# Mutating a nanobody against an Arabis alpina leucine-rich repeat protein

Target sequence: MDGPFPIKELKDLTNLELLDLSSNRFSGSIPGRELSNLVKLKALDLSGNDFSGSVELKVFVGICELKNMQELDLSRNKLVATI

Starting nanobody, numbered sequentially rather than by an antibody scheme: QVQLQESGGGLVQAGGSLRLSCAASGSISSILSTDWDRQAPGKQRELVATITSDGSTKYADSVKGRFTISRDNAKNTVYLQMNSLKPEDTAVYYCNALILLRRERVRNYWGQGTQVTVSS

Backbone model:
């Protein structure tokens, strides 16, 4: 898959526990604020894409507010000042 | 286990039509989005068409007006109707789907591809 993060398809899945979008061609920014609404999320794998931009405070603050998060992978992207 | 299976490829003369199918099987709650991509020999894979769960569609400029993406949610199947085929449409066509699985998980899946060959 390519294009932006598929937020329209995902934003209402408030019971989601795992999101694996790894090894695609998604591009643009990671929508950290909108992801924070997925409060049951335990695993997020965005690795191996073309996500770009600076790693903004909003992305990390949003993701860090996910109290159930156990696994996070943002590796192998185009992020500036990456983790 | 979820699998995507493409079908409907083959050999057709220029100006002809084909209908590709992408059927999803396994423990699936719903299909959130489906792409059709294609890859010609020596070229990069390119997006052909997209359909999202709300029925919104998007097409590559090279296929607009000739190709139509559609779905049958009851069969977990997405179709690509390809009309007015040209030799430059010759490629392996892949379906790629974002799938909501049972047990509150979302994953992306690829099919193995189906060959479309358009002779002049």
């Amino acid at each position: 898959m390519d294009g932006p993060f598929p937020i329209k398809e995902l934003k209402d899945l408030t019971n989601l526990e795992l999101l694996d979008l790894s090894s695609n061609r998604f591009s643009g920014s990671i929508p950290g604020r909108e992801l924070s609404n997925l409060v049951k999320l335990k695993a997020l794998d965005l690795s191996g894409n073309d996500f770009s931009g600076s790693v903004e405070l909003k992305v990390f603050v949003g993701i860090c507010e996910l109290k159930n998060m156990q696994e996070l992978d943002l590796s192998r992207n185009k992020l500036v000042a990456t983790i | 286990q979820v699998q995507l299976q493409e079908s409907g490829g083959g050999l057709v003369q220029a100006g002809g039509s084909l209908r590709l199918s992408c059927a999803a099987s396994g423990s699936i709650s719903s299909i959130l989005s489906t792409d059709w991509d294609r890859q010609a020999p020596g070229k990069q894979r390119e997006l052909v068409a997209t359909i999202t769960s709300d029925g919104s569609t998007k097409y590559a400029d090279s296929v607009k007006g000739r190709f139509t993406i559609s779905r049958d949610n009851a069969k977990n199947t997405v179709y690509l109707q390809m009309n007015s085929l040209k030799p430059e449409d010759t490629a392996v066509y892949y379906c790629n789907a974002l799938i909501l699985l049972r047990r509150e998980r979302v994953r992306n899946y690829w099919g193995q591809g189906t060959q479309v060959t358009v002779s002049s």

The target comes from a leucine-rich repeat protein of Arabis alpina. The site spans its N-terminal Met1, Asp2 and Pro6, helical Glu9 and Leu10, a loop carrying Leu13 to Glu17, a strand from Leu18 to Asp20, and the following loop through Arg25.

All structures and binding effects here are model predictions, and experiments might disagree. Each mutant is made from the baseline, the best design so far, and compared with it.

## E104G/V106I

Binder Glu104 and Val106, in CDR3, form backbone hydrogen bonds along target Glu17, Leu18 and Asp20. Glu104 also rests against the target's Asn15–Glu17 loop, and Val106 against Leu10, Leu16 and Leu19. In this model, the mutant appears far worse at binding. No reliable pose emerges. Glycine may loosen the paired backbone, or isoleucine may crowd the leucines.

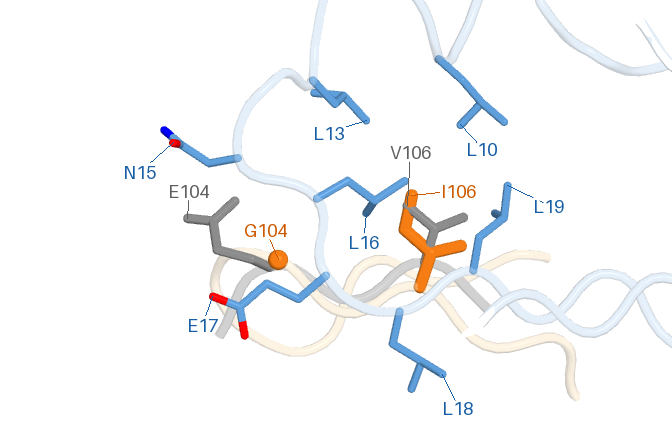
V106I and E104G (old side chains gray, new orange) with target residues in blue, including Leu10, Leu16 and Leu19. Each close-up shows one of several predicted models, with close polar atoms joined by dashes; a bond that most other predictions lack is treated as absent in the text.

## D35R/N108R

Binder Asp35, in CDR1, lies near the like-charged target Asp2, while CDR3 Asn108 touches Met1 and hydrogen-bonds to Asn24. Relative to the baseline, predicted affinity drops sharply. The model cannot place this mutant confidently. Despite the appeal of a positive charge near Asp2, one or both arginines may be too long.

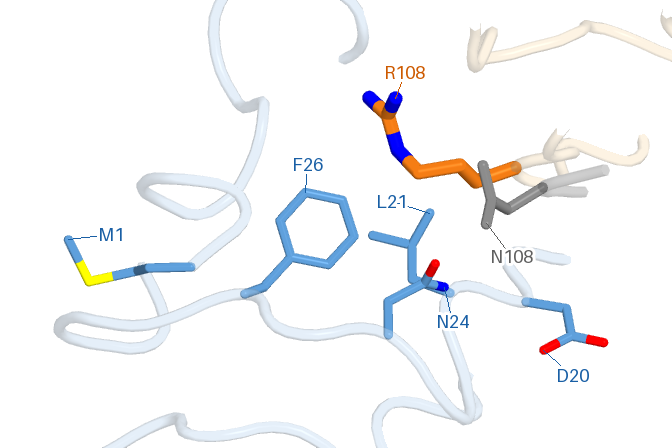
N108R with target Met1, Asp20, Leu21, Asn24 and Phe26.

## T34R

Binder Thr34, in CDR1, only grazes target Met1. This mutant performs worse than the baseline in the model. Arginine gains no firmer contact, binder Leu100 leaves target Leu13, and binder Asp35 moves away from Asp2. The bulkier residue may shift the neighboring loops.

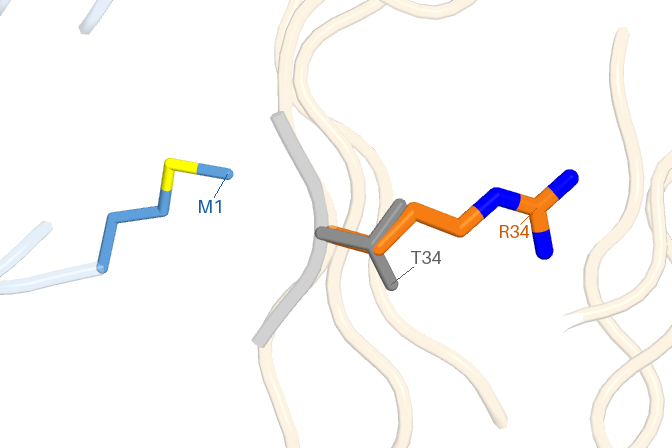
T34R beside target Met1.

## E104G/N108H

Binder Glu104 lies along target Asn15 to Leu18, and Asn108 meets Met1 and Asn24. The predicted effect is much weaker binding. With no dependable pose to inspect, we can only suspect that altering both ends of this CDR3 segment unsettles it.

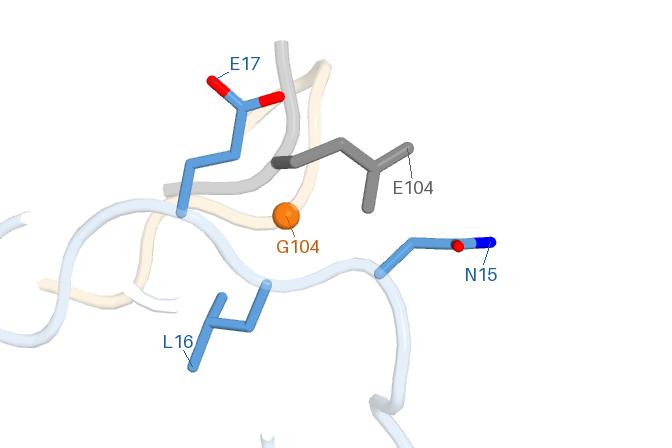
E104G, overlaid on the baseline pose, with target Asn15, Leu16 and Glu17.

## L98N/E104G

Binder Leu98, in CDR3, presses against target Met1 and Pro6, while Glu104 pairs with Glu17 and Leu18. Predicted recognition of the target is far poorer, and the pose is uncertain. Asparagine seems ill suited to those nonpolar partners, but the accompanying glycine prevents us from assigning blame.

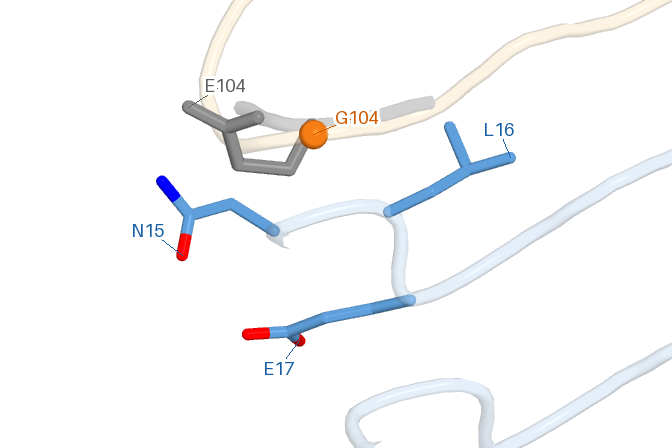
E104G near target Asn15, Leu16 and Glu17.

## D35V/V106W

Binder Asp35 neighbors target Asp2, and Val106 nestles among Leu10, Leu16 and Leu19. The model suggests this pair leaves the nanobody much worse at binding. It finds no convincing arrangement. Tryptophan may overfill the space valine occupies, though D35V could also contribute.

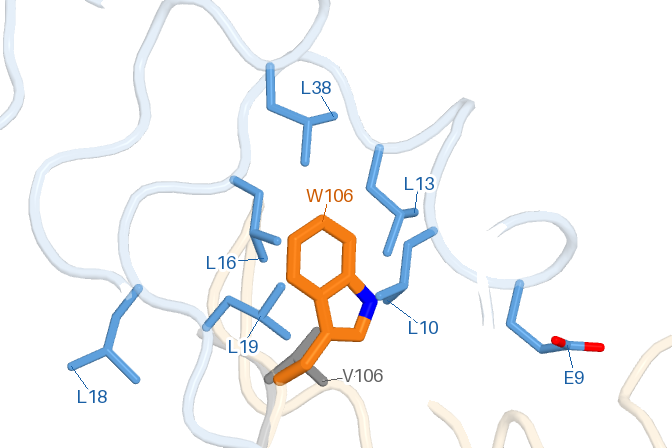
V106W, overlaid on the baseline pose, among target residues including Leu10, Leu16 and Leu19.

## S33N/E104N

Binder Ser33, in CDR1, brushes target Met1 and Glu9, while Glu104 touches Asn15, Leu16 and Glu17. Predicted affinity rises, and this mutant becomes the baseline. Asn33 settles against Glu9. Asn104 keeps both backbone bonds but no longer packs against Glu17. Better packing at 33 or one less negative charge near Glu17 could explain the gain.

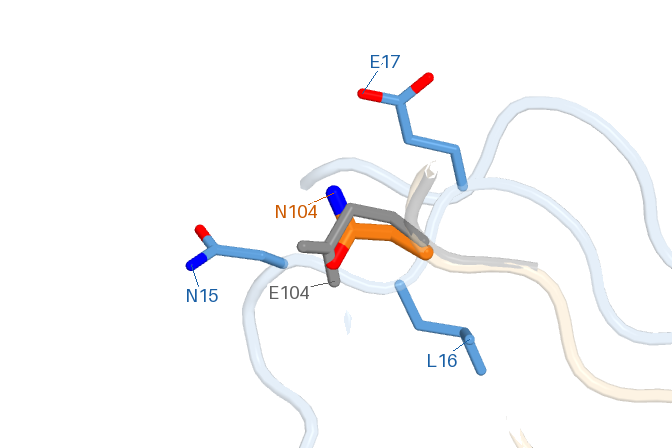
E104N with target Asn15, Leu16 and Glu17.

## N33P

Binder Asn33 rests against target Glu9. In the model, the proline mutant outperforms the baseline and replaces it, carrying Asn104 forward. Pro33 contacts both Met1 and Glu9, and binder Ser53, in CDR2, gains hydrogen bonds to Glu9, one involving backbone. Proline's rigid, nonpolar ring plausibly adds packing while holding CDR1 in a useful shape.

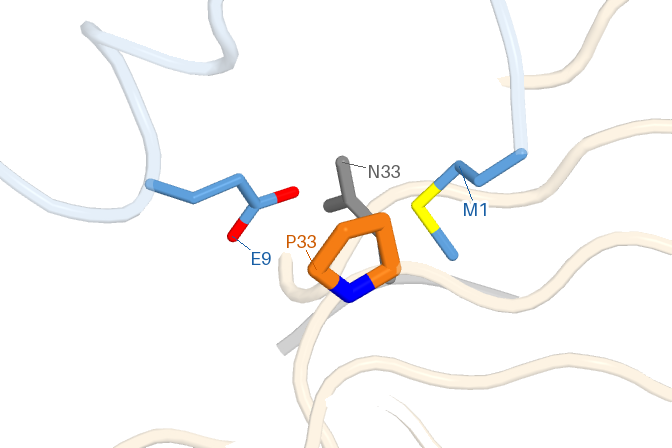
N33P with target Met1 and Glu9.

## D35P

Binder Asp35 now touches target Met1 and remains near Asp2. Binding is predicted to become much weaker. Pro35 keeps the Met1 contact and removes the like charge, but binder Leu100 loses Leu13. Proline restricts the backbone and cannot donate a backbone hydrogen bond, so it may distort the nanobody here.

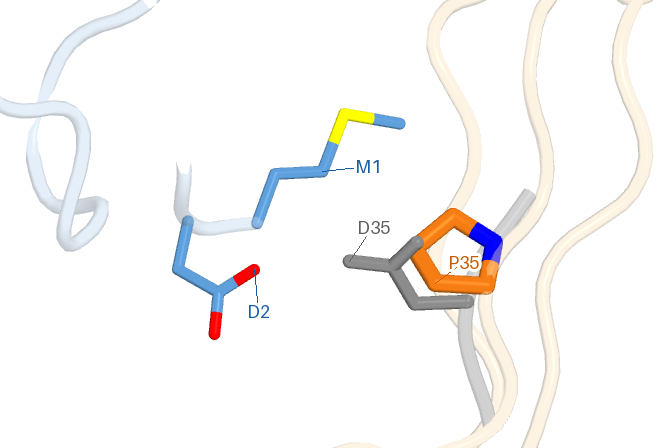
D35P with target Met1 and Asp2.

## N96R/L100S

In CDR3, binder Asn96 touches target Met1 and hydrogen-bonds to its backbone, while Leu100 covers Leu13. Modelled recognition is poorer. Arg96 still touches Met1 and bonds to Asn24, but approaches the like-charged Arg25, and Ser100 makes no lasting contact. New polar links appear, including a salt bridge from binder Lys58 to Asp2, while binder Leu98 loses Pro6 and Val106 loses Leu10. The new links apparently cannot offset lost nonpolar packing and possible repulsion.

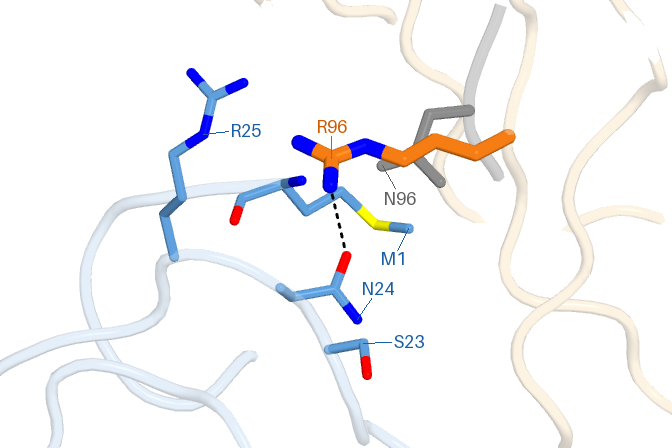
N96R with target Met1, Ser23, Asn24 and Arg25.

## S53D/R107S

Binder Ser53 hydrogen-bonds to target Glu9, while CDR3 Arg107 lies on Leu18 and forms a salt bridge with Asp20. In this model, the mutant appears far worse at binding. Both replacements scarcely reach their partners. Two polar anchors are lost together, and either loss could matter.

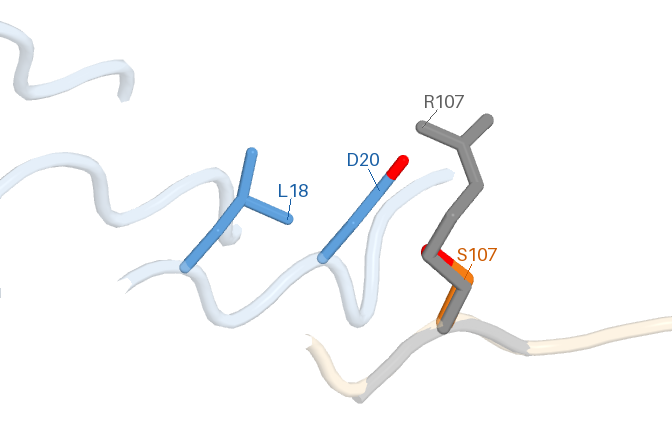
R107S with target Leu18 and Asp20.

## D35I/R107N

Binder Asp35 sits by target Met1 and Asp2, and Arg107 engages Leu18 and Asp20. Computed affinity falls relative to the baseline. Ile35 retains Met1 without the like charge, but Asn107 only skims Leu18 and Asp20. Losing arginine's reach and charge is a plausible cause, though it is not tested alone.

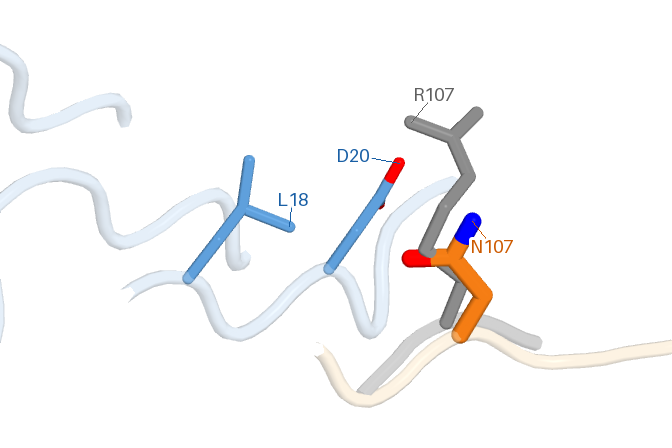
R107N with target Leu18 and Asp20.

## R103E

Binder Arg103, in CDR3, makes only glancing contact with target Glu17. The mutant is predicted to perform on par with the baseline, which is retained. Glu103 has no steady partner, and binder Asp35 slips off Met1. Tolerance of a charge reversal suggests that 103 contributes little.

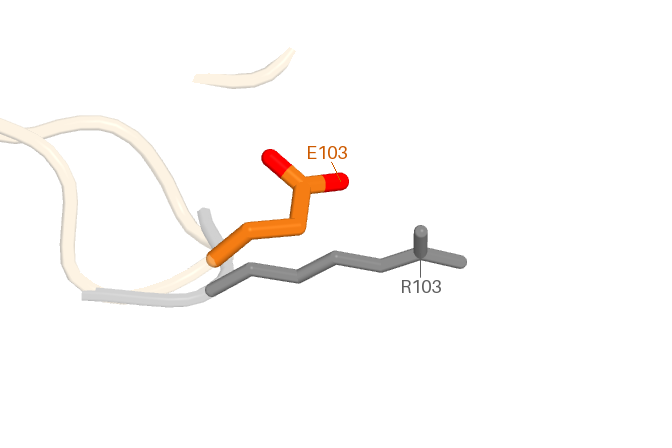
R103E, with no target residue close enough to draw.

## L32T/R105K

Binder Leu32, in CDR1, now lightly touches target Glu9, Leu10 and Leu13, while CDR3 Arg105 lies against Leu18. Predicted binding gets much weaker. Thr32 loses those light contacts, and Lys105 still meets Leu18. These small changes do not explain so large a drop.

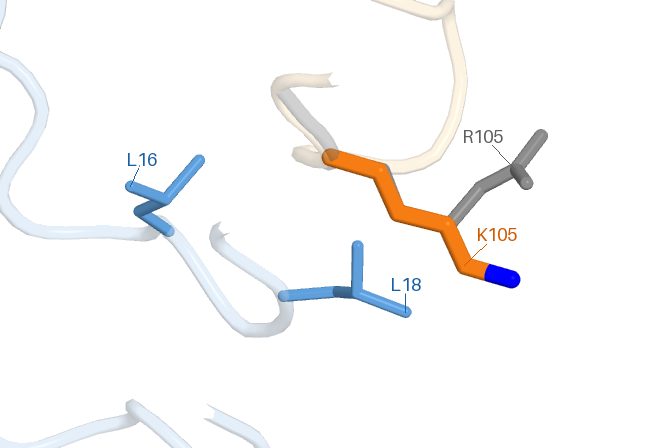
R105K with target Leu16 and Leu18.

## N104G/N108H

Binder Asn104 touches target Asn15 and Leu16 and pairs with Glu17 and Leu18. Asn108 hydrogen-bonds to Asn24 and now pairs with Asp20's backbone. Predicted recognition is about unchanged, so the baseline stays.

Gly104 keeps its backbone bonds without the side-chain packing. His108 touches Met1 and bonds to Asn24 but no longer pairs with Asp20. Binder Asn96 loses its Met1 hydrogen bond, and Leu98 loses Pro6. The same glycine and histidine fared badly alongside Ser33, so Pro33 may steady the complex enough to tolerate them.

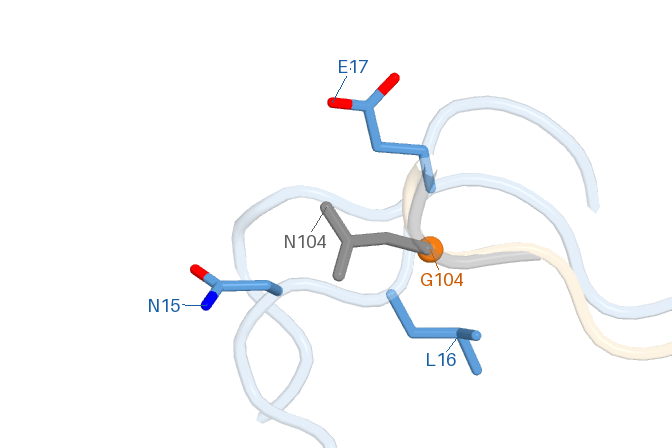
N104G with target Asn15, Leu16 and Glu17.

## L98N

Binder Leu98 now contacts target Met1, Pro6 and Leu21. Alone, this mutation appears to leave the modelled nanobody far worse at binding. No trustworthy pose results. A polar amide probably cannot replace leucine in this hydrophobic cluster, which may also account for the L98N/E104G result.

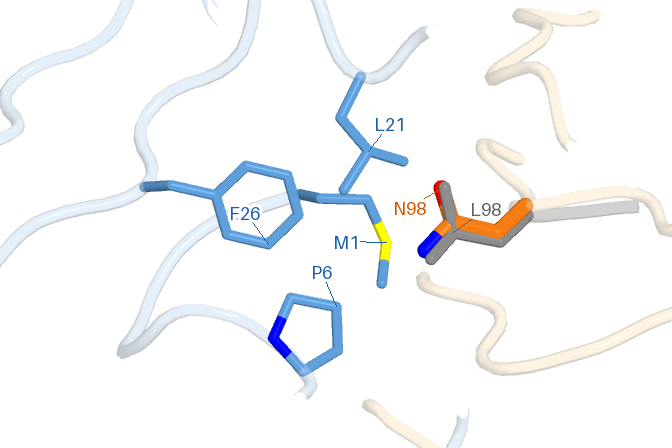
L98N with target Met1, Pro6, Leu21 and Phe26.

## S53D/R103Q

Binder Ser53 hydrogen-bonds to target Glu9, while Arg103 just reaches Glu17. Predicted affinity is greatly lowered. Asp53 puts a negative charge against Glu9 without those bonds, Gln103 has no steady contact, and binder Asn104 loses Leu16. Since 103 tolerated glutamate, S53D is the likelier cause.

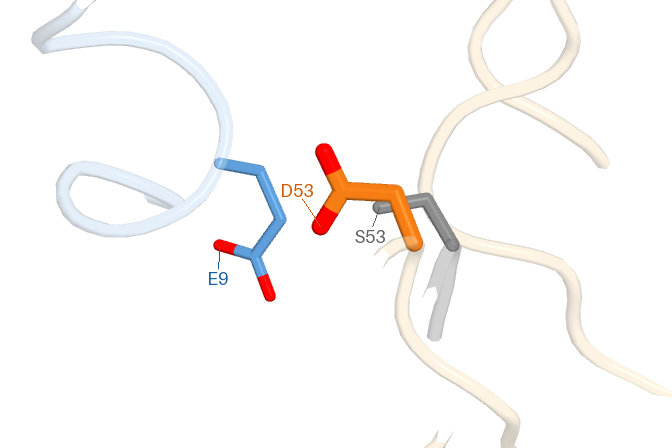
S53D beside target Glu9.

## What the target wants from a binder

The best design carries S33P/E104N. Its predicted binding is far better than the starting nanobody's, with moderate confidence in the interface.

Final sequence: QVQLQESGGGLVQAGGSLRLSCAASGSISSILPTDWDRQAPGKQRELVATITSDGSTKYADSVKGRFTISRDNAKNTVYLQMNSLKPEDTAVYYCNALILLRRNRVRNYWGQGTQVTVSS

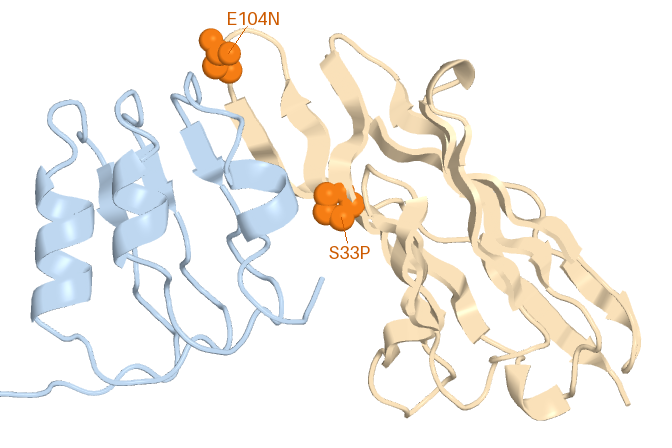
The final complex, with the target pale blue, the binder pale orange and the changed side chains as orange spheres.

The predictions favor a CDR3 that pairs its backbone with target Glu17, Leu18 and Asp20, supported by hydrophobic side chains: Leu98 against Met1, Pro6 and Leu21, Leu100 against Leu13, and compact Val106 among the target's leucines. They also favor proline at binder 33 against Met1 and Glu9, a small hydrogen-bond donor at 53 for Glu9, and a long, positive side chain at 107 for Asp20. Neutral asparagine suits binder 104, 96 and 108, while 103 seems permissive.

The clearest things to avoid, each predicted to hurt alone, are asparagine at binder 98, proline at 35 and arginine at 34. Paired mutations also caution against negative charge at 53, extra bulk at 106 and short, neutral residues at 107. No mutant replacing Asp35 improves predicted binding, despite its closeness to target Asp2.